The target is an acyl dehydratase from Paracoccus.

Target sequence: MSVNYTELATGKYYEELEVGNIYRHAITRTVCEADNLLFSALTYNSAWLHMDEVYSKEQGHPGRLVNSLFTLSLACGVTVADTTLGTTQGNLGFYDVKFTNPVYIGDTLRSETEIVSKRESKSRPHAGIVEFETRSFNQDDKMVLTFRRTGMMLKKNPG

Starting nanobody, numbered sequentially along its chain: QVQLVESGGGLVQAGGSLRLSCAASGFTDRVWRMEWYRQAPGKEREGLAAIKTKGHGTRYADSVKGRFTISRDNAKNTVYLQMNSLKPEDTAVYYCNVLVSLEPNVYKRYWGQGTQVTVSA

This is the structural model for those sequences.
Amino acid sequence: MSVNYTELATGKYYEELEVGNIYRHAITRTVCEADNLLFSALTYNSAWLHMDEVYSKEQGHPGRLVNSLFTLSLACGVTVADTTLGTTQGNLGFYDVKFTNPVYIGDTLRSETEIVSKRESKSRPHAGIVEFETRSFNQDDKMVLTFRRTGMMLKKNPG
Amino acid sequence: QVQLVESGGGLVQAGGSLRLSCAASGFTDRVWRMEWYRQAPGKEREGLAAIKTKGHGTRYADSVKGRFTISRDNAKNTVYLQMNSLKPEDTAVYYCNVLVSLEPNVYKRYWGQGTQVTVSA
Repeated sequence: MSVNYTELATGKYYEELEVGNIYRHAITRTVCEADNLLFSALTYNSAWLHMDEVYSKEQGHPGRLVNSLFTLSLACGVTVADTTLGTTQGNLGFYDVKFTNPVYIGDTLRSETEIVSKRESKSRPHAGIVEFETRSFNQDDKMVLTFRRTGMMLKKNPG
Repeated sequence: QVQLVESGGGLVQAGGSLRLSCAASGFTDRVWRMEWYRQAPGKEREGLAAIKTKGHGTRYADSVKGRFTISRDNAKNTVYLQMNSLKPEDTAVYYCNVLVSLEPNVYKRYWGQGTQVTVSA
């Protein structure tokens, strides 16, 4: 039995990703203690702000500050199913990453992605380059993250 | 196609007030959110306020919360921005935009041409 990956793909092809479209991603997440702890431990980030409740409160936070790179990784991951699953050749870079408000354990995050620009790839004629801007918000509709990334997106009709 | 026209800009002294209007025309039955932005010379466009067309929901940037109020008139397809306690830092071109639903959870943003607001010291 073989898997037909093209049939299963839920991402969008280059032609479908029109500039100005905004995708409100369906996957939301309440950040739990394990998210912050395991991500920080896995990546060897021992900062007391992420790992030590006593220290974080002494610094004026209501509790441990969630690792910003977890927040970034989550935001990128929730875009996959409806934008890039099965339709990308890879991520070309992240830039303009801003953590605009802190994230704490118990916060619920939602994300949206806007298509900012797109261009043909001379080196890969079966794909195009798409610039995405992803924005994440907490339960109070305050932005906690904004970033851009560029992806190599497959064409539906390589011509 | 959606067309947006902003009005109500002008020159005002610090501490004064202005009311901006943005009239939407064209095919507007799929508009789900209307927003105000501004852009000062040499700066990035900044989101200020948003209002949904269904239900009751408004959002404000911290920089204008308590001073600016967004509202809408459904019969006229018009959104307003009431700006009070204006400061010289509020000087910018003010833009409205609308988010039009294309599919569930997929939207497209349309921008107006902008209106100048100048706040003198």

All structures and outcomes below are computed predictions rather than measurements, and real binding may differ.

## Step 1: Positions 105 and 109

What does Asn105Gly/Arg109Tyr, in the binder's CDR3, do to the starting design?

Result: The pair is predicted to be deleterious, so the starting design remains the incumbent, the best so far. Binder Asn105 lies against target Arg24, their backbones hydrogen-bonded, while binder Arg109 rests on target Ile22, near the like charge of target Arg135. The edited binder cannot be placed reliably. Glycine may loosen the loop, but the two effects cannot be separated.

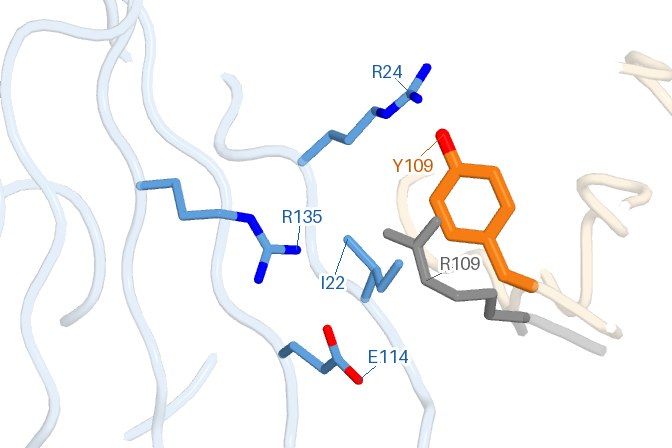
Binder edit Arg109Tyr, with the old side chain in gray, the new one in orange, and target Ile22, Arg24, Glu114 and Arg135 in blue. The close-ups each come from a single predicted structure, whose polar contacts are dashed; some don't hold up in repeat predictions, and the text doesn't count them.

## Step 2: Position 107

How does the binder fare when Tyr107Phe removes a hydroxyl from CDR3?

Result: The edit is predicted to be neutral and is not kept. Either ring leans on target Arg24, and the backbone hydrogen bond to target Ile22 persists, suggesting that the hydroxyl is dispensable. Binder Arg59 gains a salt bridge to target Asp141, without a net benefit.

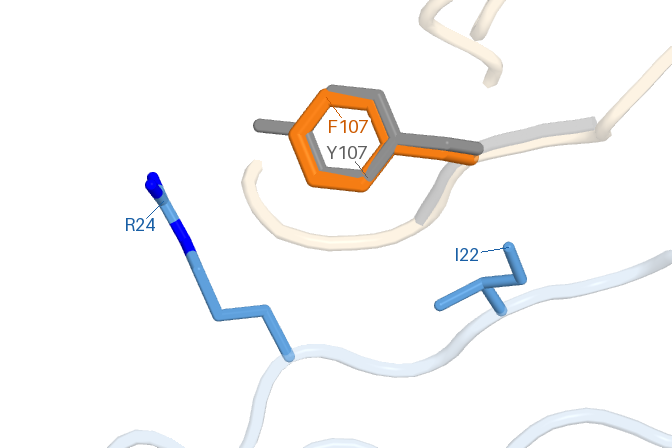
Binder edit Tyr107Phe beside target Ile22 and Arg24.

## Step 3: Positions 107 and 109

What happens when Tyr107Arg/Arg109Tyr makes a ring and a charge trade places?

Result: The variant comes out behind in the prediction. No dependable arrangement of the complex emerges. An arginine at binder position 107 could repel target Arg24, where the ring used to rest, though losing binder Arg109 may matter as much.

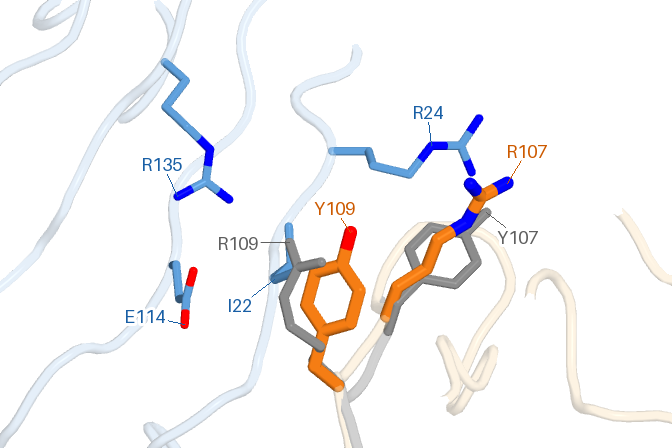
Binder edits Tyr107Arg/Arg109Tyr with target Ile22, Arg24, Glu114 and Arg135.

## Step 4: Position 106

What is the effect of lengthening a CDR3 side chain with Val106Leu?

Result: The edit is predicted to stabilize the complex, and this design becomes the incumbent. Valine touches target Tyr23, whereas leucine also reaches target Asn21 and probably covers the strand more fully. Elsewhere, binder Trp32 loses contact with target Arg24, and binder Arg59 no longer sits near the like charge of target Arg110.

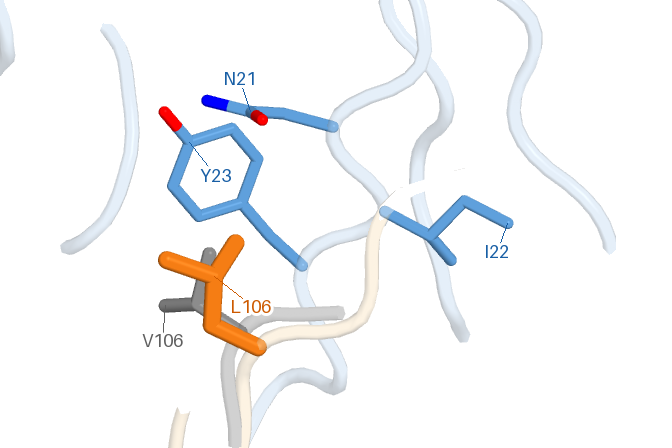
Binder edit Val106Leu with target Asn21, Ile22 and Tyr23.

## Step 5: Positions 108 and 109

What follows when Lys108Thr/Arg109His replaces two positive residues in CDR3?

Result: The predicted effect is strongly negative. In the incumbent, Lys108 forms a salt bridge with target Glu18. Binder Arg109, besides touching target Ile22, now has a backbone hydrogen bond to target Gly20 and a salt bridge to target Glu114. Threonine and a mostly uncharged histidine are poor partners for these acids, which may explain why the variant finds no convincing placement.

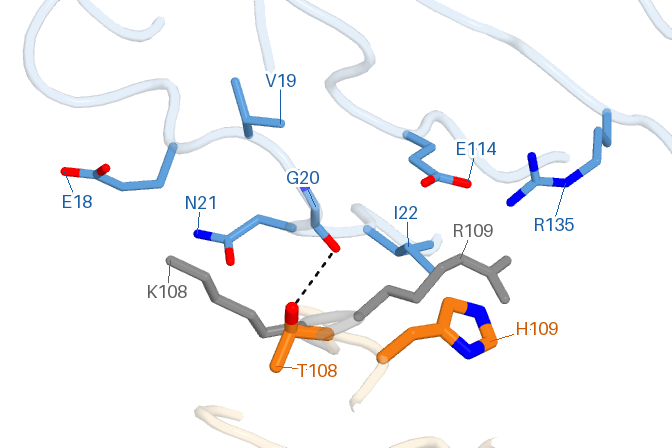
Binder edits Lys108Thr/Arg109His with target Glu18, Val19, Gly20, Asn21, Ile22, Glu114 and Arg135.

## Step 6: Positions 107 and 109

How does Tyr107Leu/Arg109Trp compare with the incumbent?

Result: It comes out far behind in the prediction, and its binding geometry is uncertain. The incumbent's Tyr107 touches target Ile22 and Arg24 and hydrogen-bonds to the latter. Leucine has neither ring nor hydroxyl, and a bulky, uncharged tryptophan cannot reproduce the salt bridge from binder Arg109 to target Glu114. Either edit could be responsible.

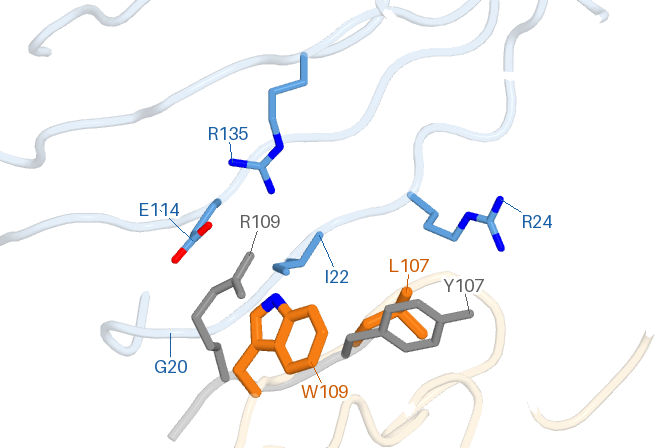
Binder edits Tyr107Leu/Arg109Trp with target Gly20, Ile22, Arg24, Glu114 and Arg135.

## Step 7: Positions 101 and 107

What comes of Ser101Glu/Tyr107Phe, which adds an acid to CDR3 and revisits phenylalanine?

Result: The modelled interface improves, and both edits enter the incumbent. Binder position 101 has no lasting target contact before or after. Binder Phe107 keeps the backbone bond to target Ile22 and the contact with target Arg24, but gives up tyrosine's hydrogen bond to Arg24 and its packing against Ile22.

In CDR1, Trp32 returns to target Arg24, and Arg33 forms a salt bridge with target Glu112 while nearing target Arg135. Binder Lys108 loses its bridge to target Glu18. Tyr107Phe alone is neutral in step 2, so Glu101 may act indirectly, but the background differs and the credit remains unassigned.

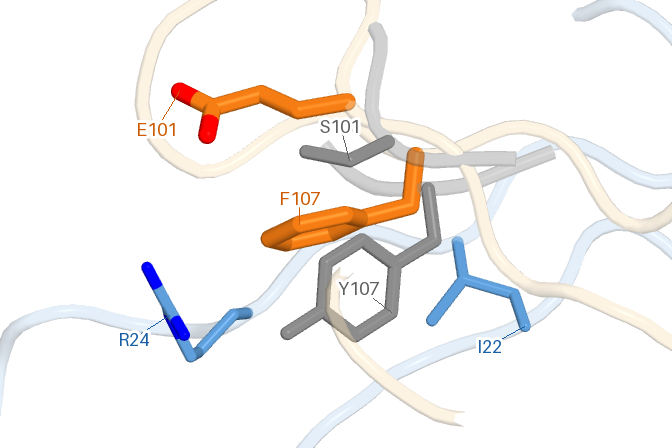
Binder edits Ser101Glu/Tyr107Phe with target Ile22 and Arg24.

## Step 8: Position 109

What does the hydrophobic substitution Arg109Leu do on its own?

Result: It is predicted to destabilize the complex severely, leaving no trustworthy docked structure. Leucine would avoid any repulsion from target Arg135, but cannot form arginine's salt bridge to target Glu114. This single edit isolates binder Arg109 and suggests that its charge and reach outweigh the cost of a positive neighbor.

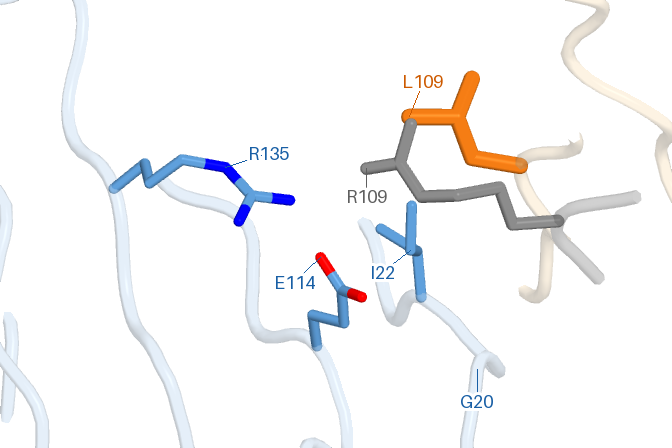
Binder edit Arg109Leu with target Gly20, Ile22, Glu114 and Arg135.

## Step 9: Positions 102 and 107

How does CDR3 respond to Leu102Ile/Phe107Trp?

Result: The modelled interface deteriorates. Local contacts do not explain this: binder residue 102 still grazes target Asn21, and tryptophan retains phenylalanine's contacts with target Ile22 and Arg24. Farther away, binder Trp32 leaves target Arg24 and binder Arg33 leaves target Glu112 and Arg135, although binder Lys108 regains target Glu18. The edits may shift CDR1 off the target.

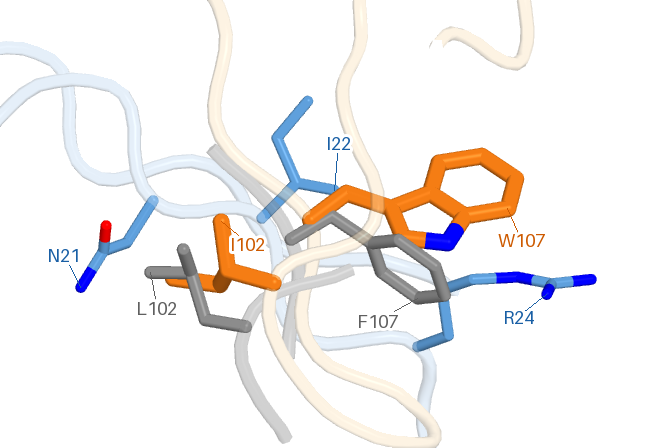
Binder edits Leu102Ile/Phe107Trp with target Asn21, Ile22 and Arg24.

## Step 10: Positions 105 and 107

What do the beta-branched side chains of Asn105Val/Phe107Ile bring?

Result: The predicted effect is negative. Both backbone bonds survive, but valine lacks asparagine's additional hydrogen bond and packing with target Arg24, and binder Arg33 loses its bridge to target Glu112. Isoleucine touches target Ile22 and Arg24, the backbone of binder Pro104 bonds to target Arg24, and binder Lys108 picks up target Glu18 and Gly20. These contacts apparently fail to offset the losses.

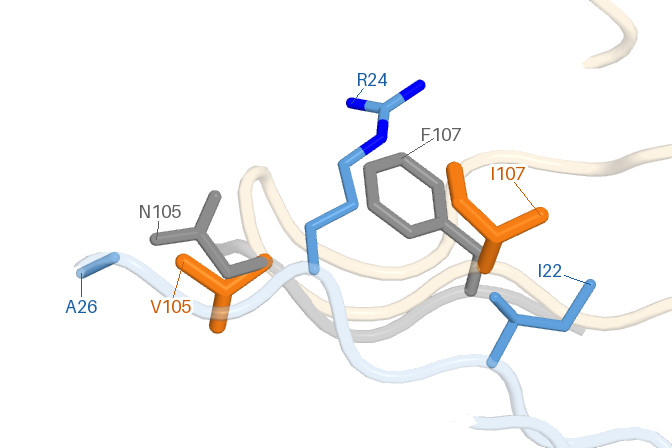
Binder edits Asn105Val/Phe107Ile with target Ile22, Arg24 and Ala26.

## Step 11: Positions 107 and 109

Where does Phe107Tyr/Arg109His, which restores the original tyrosine, leave the design?

Result: The pair is predicted to be highly deleterious, and the binder has no well-defined position on the target. Since earlier incumbents accommodate tyrosine, the likelier cause is the loss of binder Arg109 and its salt bridge to target Glu114.

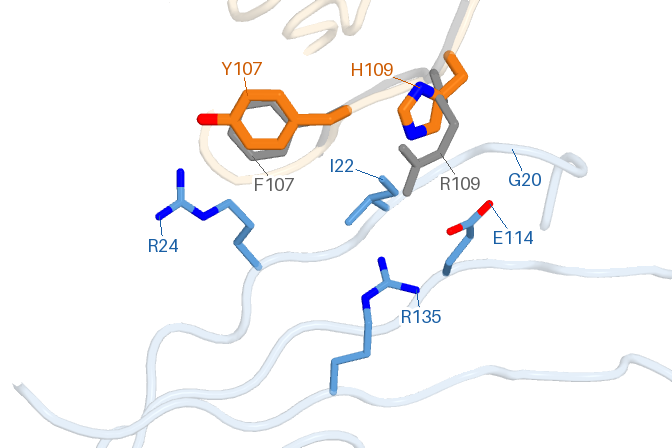
Binder edits Phe107Tyr/Arg109His with target Gly20, Ile22, Arg24, Glu114 and Arg135.

## Step 12: Positions 52 and 99

What is the outcome of Lys52Glu/Leu99Ile, a charge reversal in CDR2 with a change of branching in CDR3?

Result: The pair is predicted to be beneficial, and both edits are carried forward. Binder Lys52 sits near target Arg110, positive against positive, and glutamate turns that encounter into a salt bridge. Binder residue 99 contacts target Ile22 either way. The charge reversal is the more plausible explanation, though neither edit is tested alone.

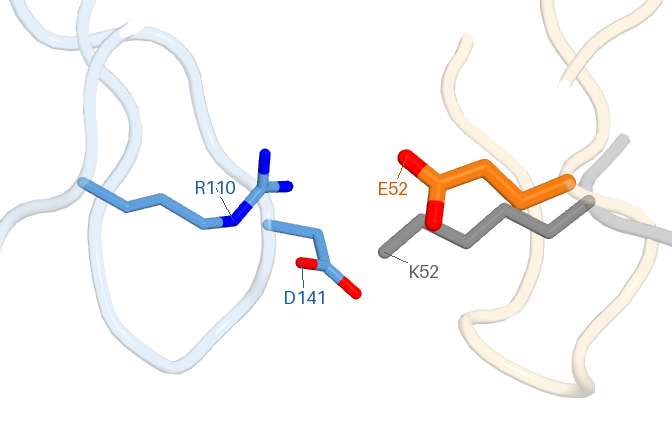
Binder edit Lys52Glu with target Arg110 and Asp141.

## Step 13: Position 105

What happens when Asn105Trp puts a large ring in place of a small amide?

Result: The edit is predicted to destabilize the complex. Tryptophan keeps the backbone bond and packing with target Arg24 and also reaches target Ala26, but asparagine's additional hydrogen bond to Arg24 disappears. That polar interaction seems more valuable here than extra surface.

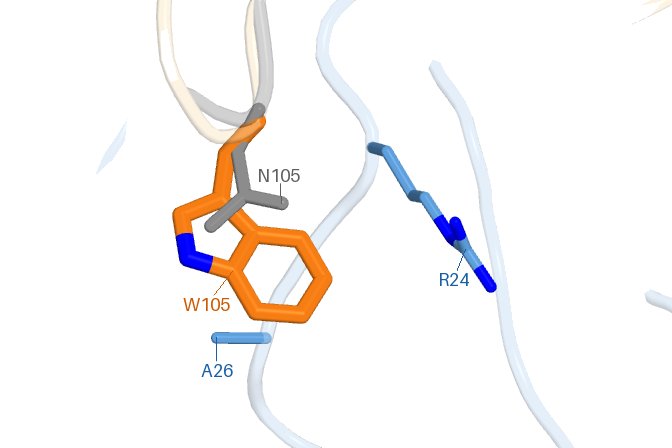
Binder edit Asn105Trp beside target Arg24 and Ala26.

## Step 14: Position 54

How does another CDR2 charge reversal, Lys54Glu, fare?

Result: It comes out about level in the prediction, and the incumbent stays. Neither side chain engages the target consistently, so the new acid, unlike binder Glu52, appears to have no partner.

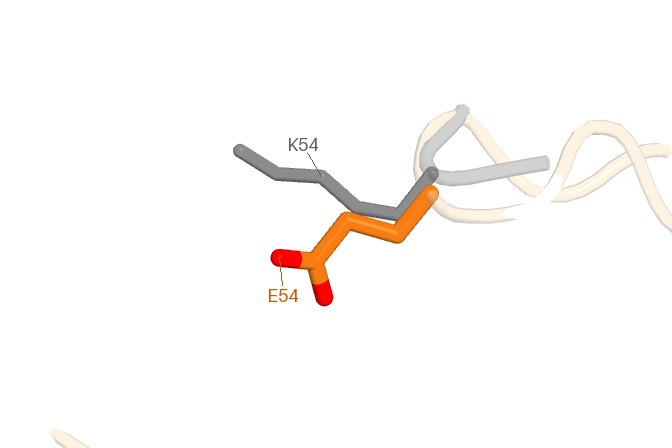
Binder edit Lys54Glu, with no target residue near enough to draw.

## Step 15: Positions 30 and 103

What does Arg30Lys/Glu103Ala, spanning CDR1 and CDR3, change?

Result: The pair is predicted to be neutral and is set aside. Neither binder position holds a persistent target contact before or after, which probably explains why even the loss of a charge is tolerated.

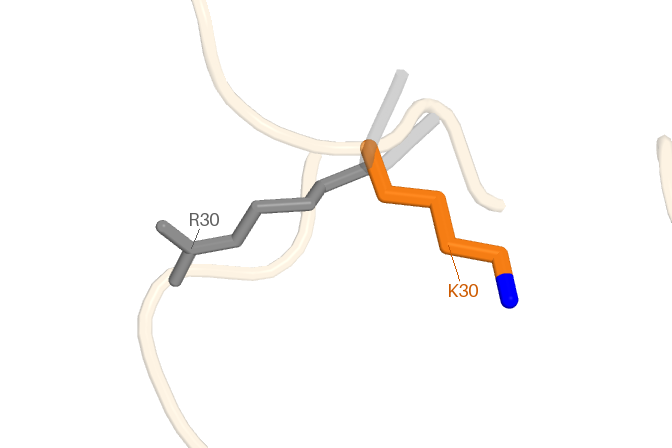
Binder edit Arg30Lys, with no target residue within drawing range.

## Step 16: Positions 30 and 104

What about Arg30Lys/Pro104Arg, which replaces a CDR3 proline?

Result: The modelled interface is essentially unchanged in quality, and the incumbent stands. Old and new residues alike lack stable contacts with the target, and the loop does not appear to depend on proline's rigidity.

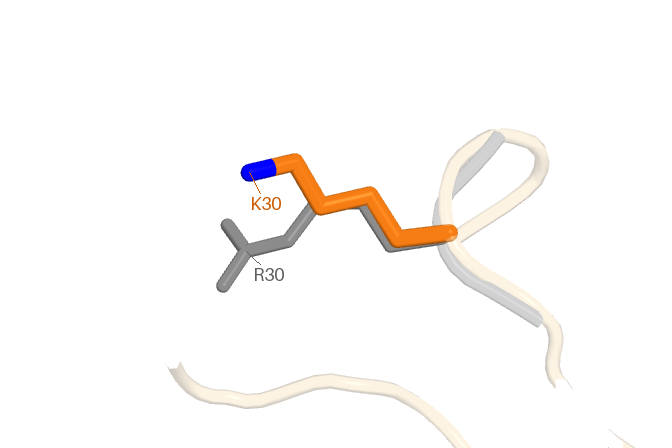
Binder edit Arg30Lys, too far from the target for any of its residues to appear.

## Step 17: Positions 105 and 107

How does the polar pair Asn105Glu/Phe107Asn perform next to target Arg24?

Result: The predicted effect is large and negative. Despite its complementary charge, binder Glu105 holds no steady contact, losing even the backbone bond to target Arg24. Binder Asn107 bonds to and touches target Ile22 but no longer covers Arg24. Binder Lys108 trades target Val19 for Glu18, binder Arg59 bonds to the backbone of target Asp141, and binder Arg33 nears the like charge of target Arg110. Releasing Arg24 at both edited positions is the likely main cost.

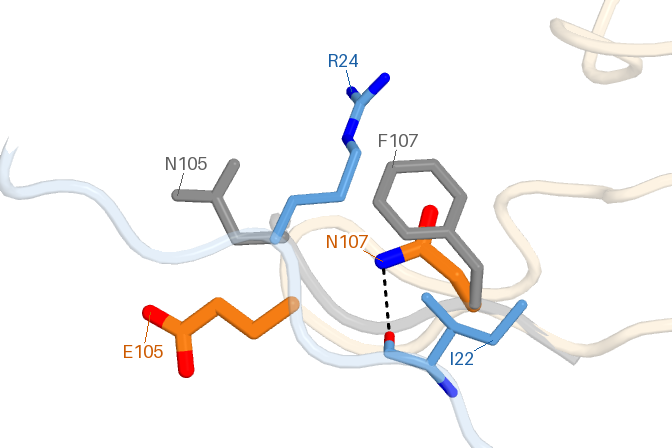
Binder edits Asn105Glu/Phe107Asn with target Ile22 and Arg24.

## The final design and what the target wants

The best design is the incumbent from step 12: QVQLVESGGGLVQAGGSLRLSCAASGFTDRVWRMEWYRQAPGKEREGLAAIETKGHGTRYADSVKGRFTISRDNAKNTVYLQMNSLKPEDTAVYYCNVIVELEPNLFKRYWGQGTQVTVSA

It carries Lys52Glu/Leu99Ile/Ser101Glu/Val106Leu/Tyr107Phe and comes out far ahead of the start in the prediction, with a confidently modelled interface.

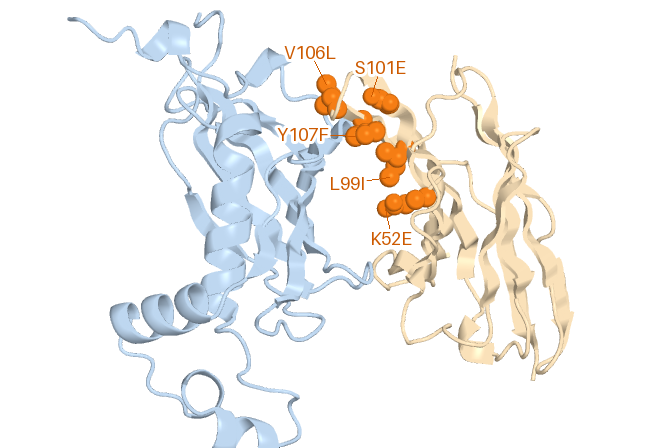
The whole final complex, with the target in pale blue, the binder in pale orange and side chains that differ from the start as orange spheres.

The predictions favor a CDR3 that runs alongside a target strand, with binder residues 105, 107 and 109 pairing backbone to backbone with target Arg24, Ile22 and Gly20, respectively. Position 105 does best with asparagine, which adds a hydrogen bond to target Arg24. Position 106 favors leucine, spanning target Asn21 and Tyr23, and position 107 suits a phenylalanine or tyrosine ring against target Arg24. Position 109 calls for arginine, which pairs with target Glu114; every variant lacking it falls behind.

Around this core, the favored design sets Ile99 against target Ile22 and Trp32 against target Arg24, and bonds Lys108 to the backbone of target Val19. It also matches charges, with binder Arg33 at target Glu112 and binder Glu52 at target Arg110.

The predictions disfavor replacing binder Arg109, putting tryptophan at 105, and combinations that loosen the hold on target Arg24 or pull CDR1 away. The edits tried at binder positions 30, 54, 103 and 104, which have no steady target partner in this design, offer no predicted gain.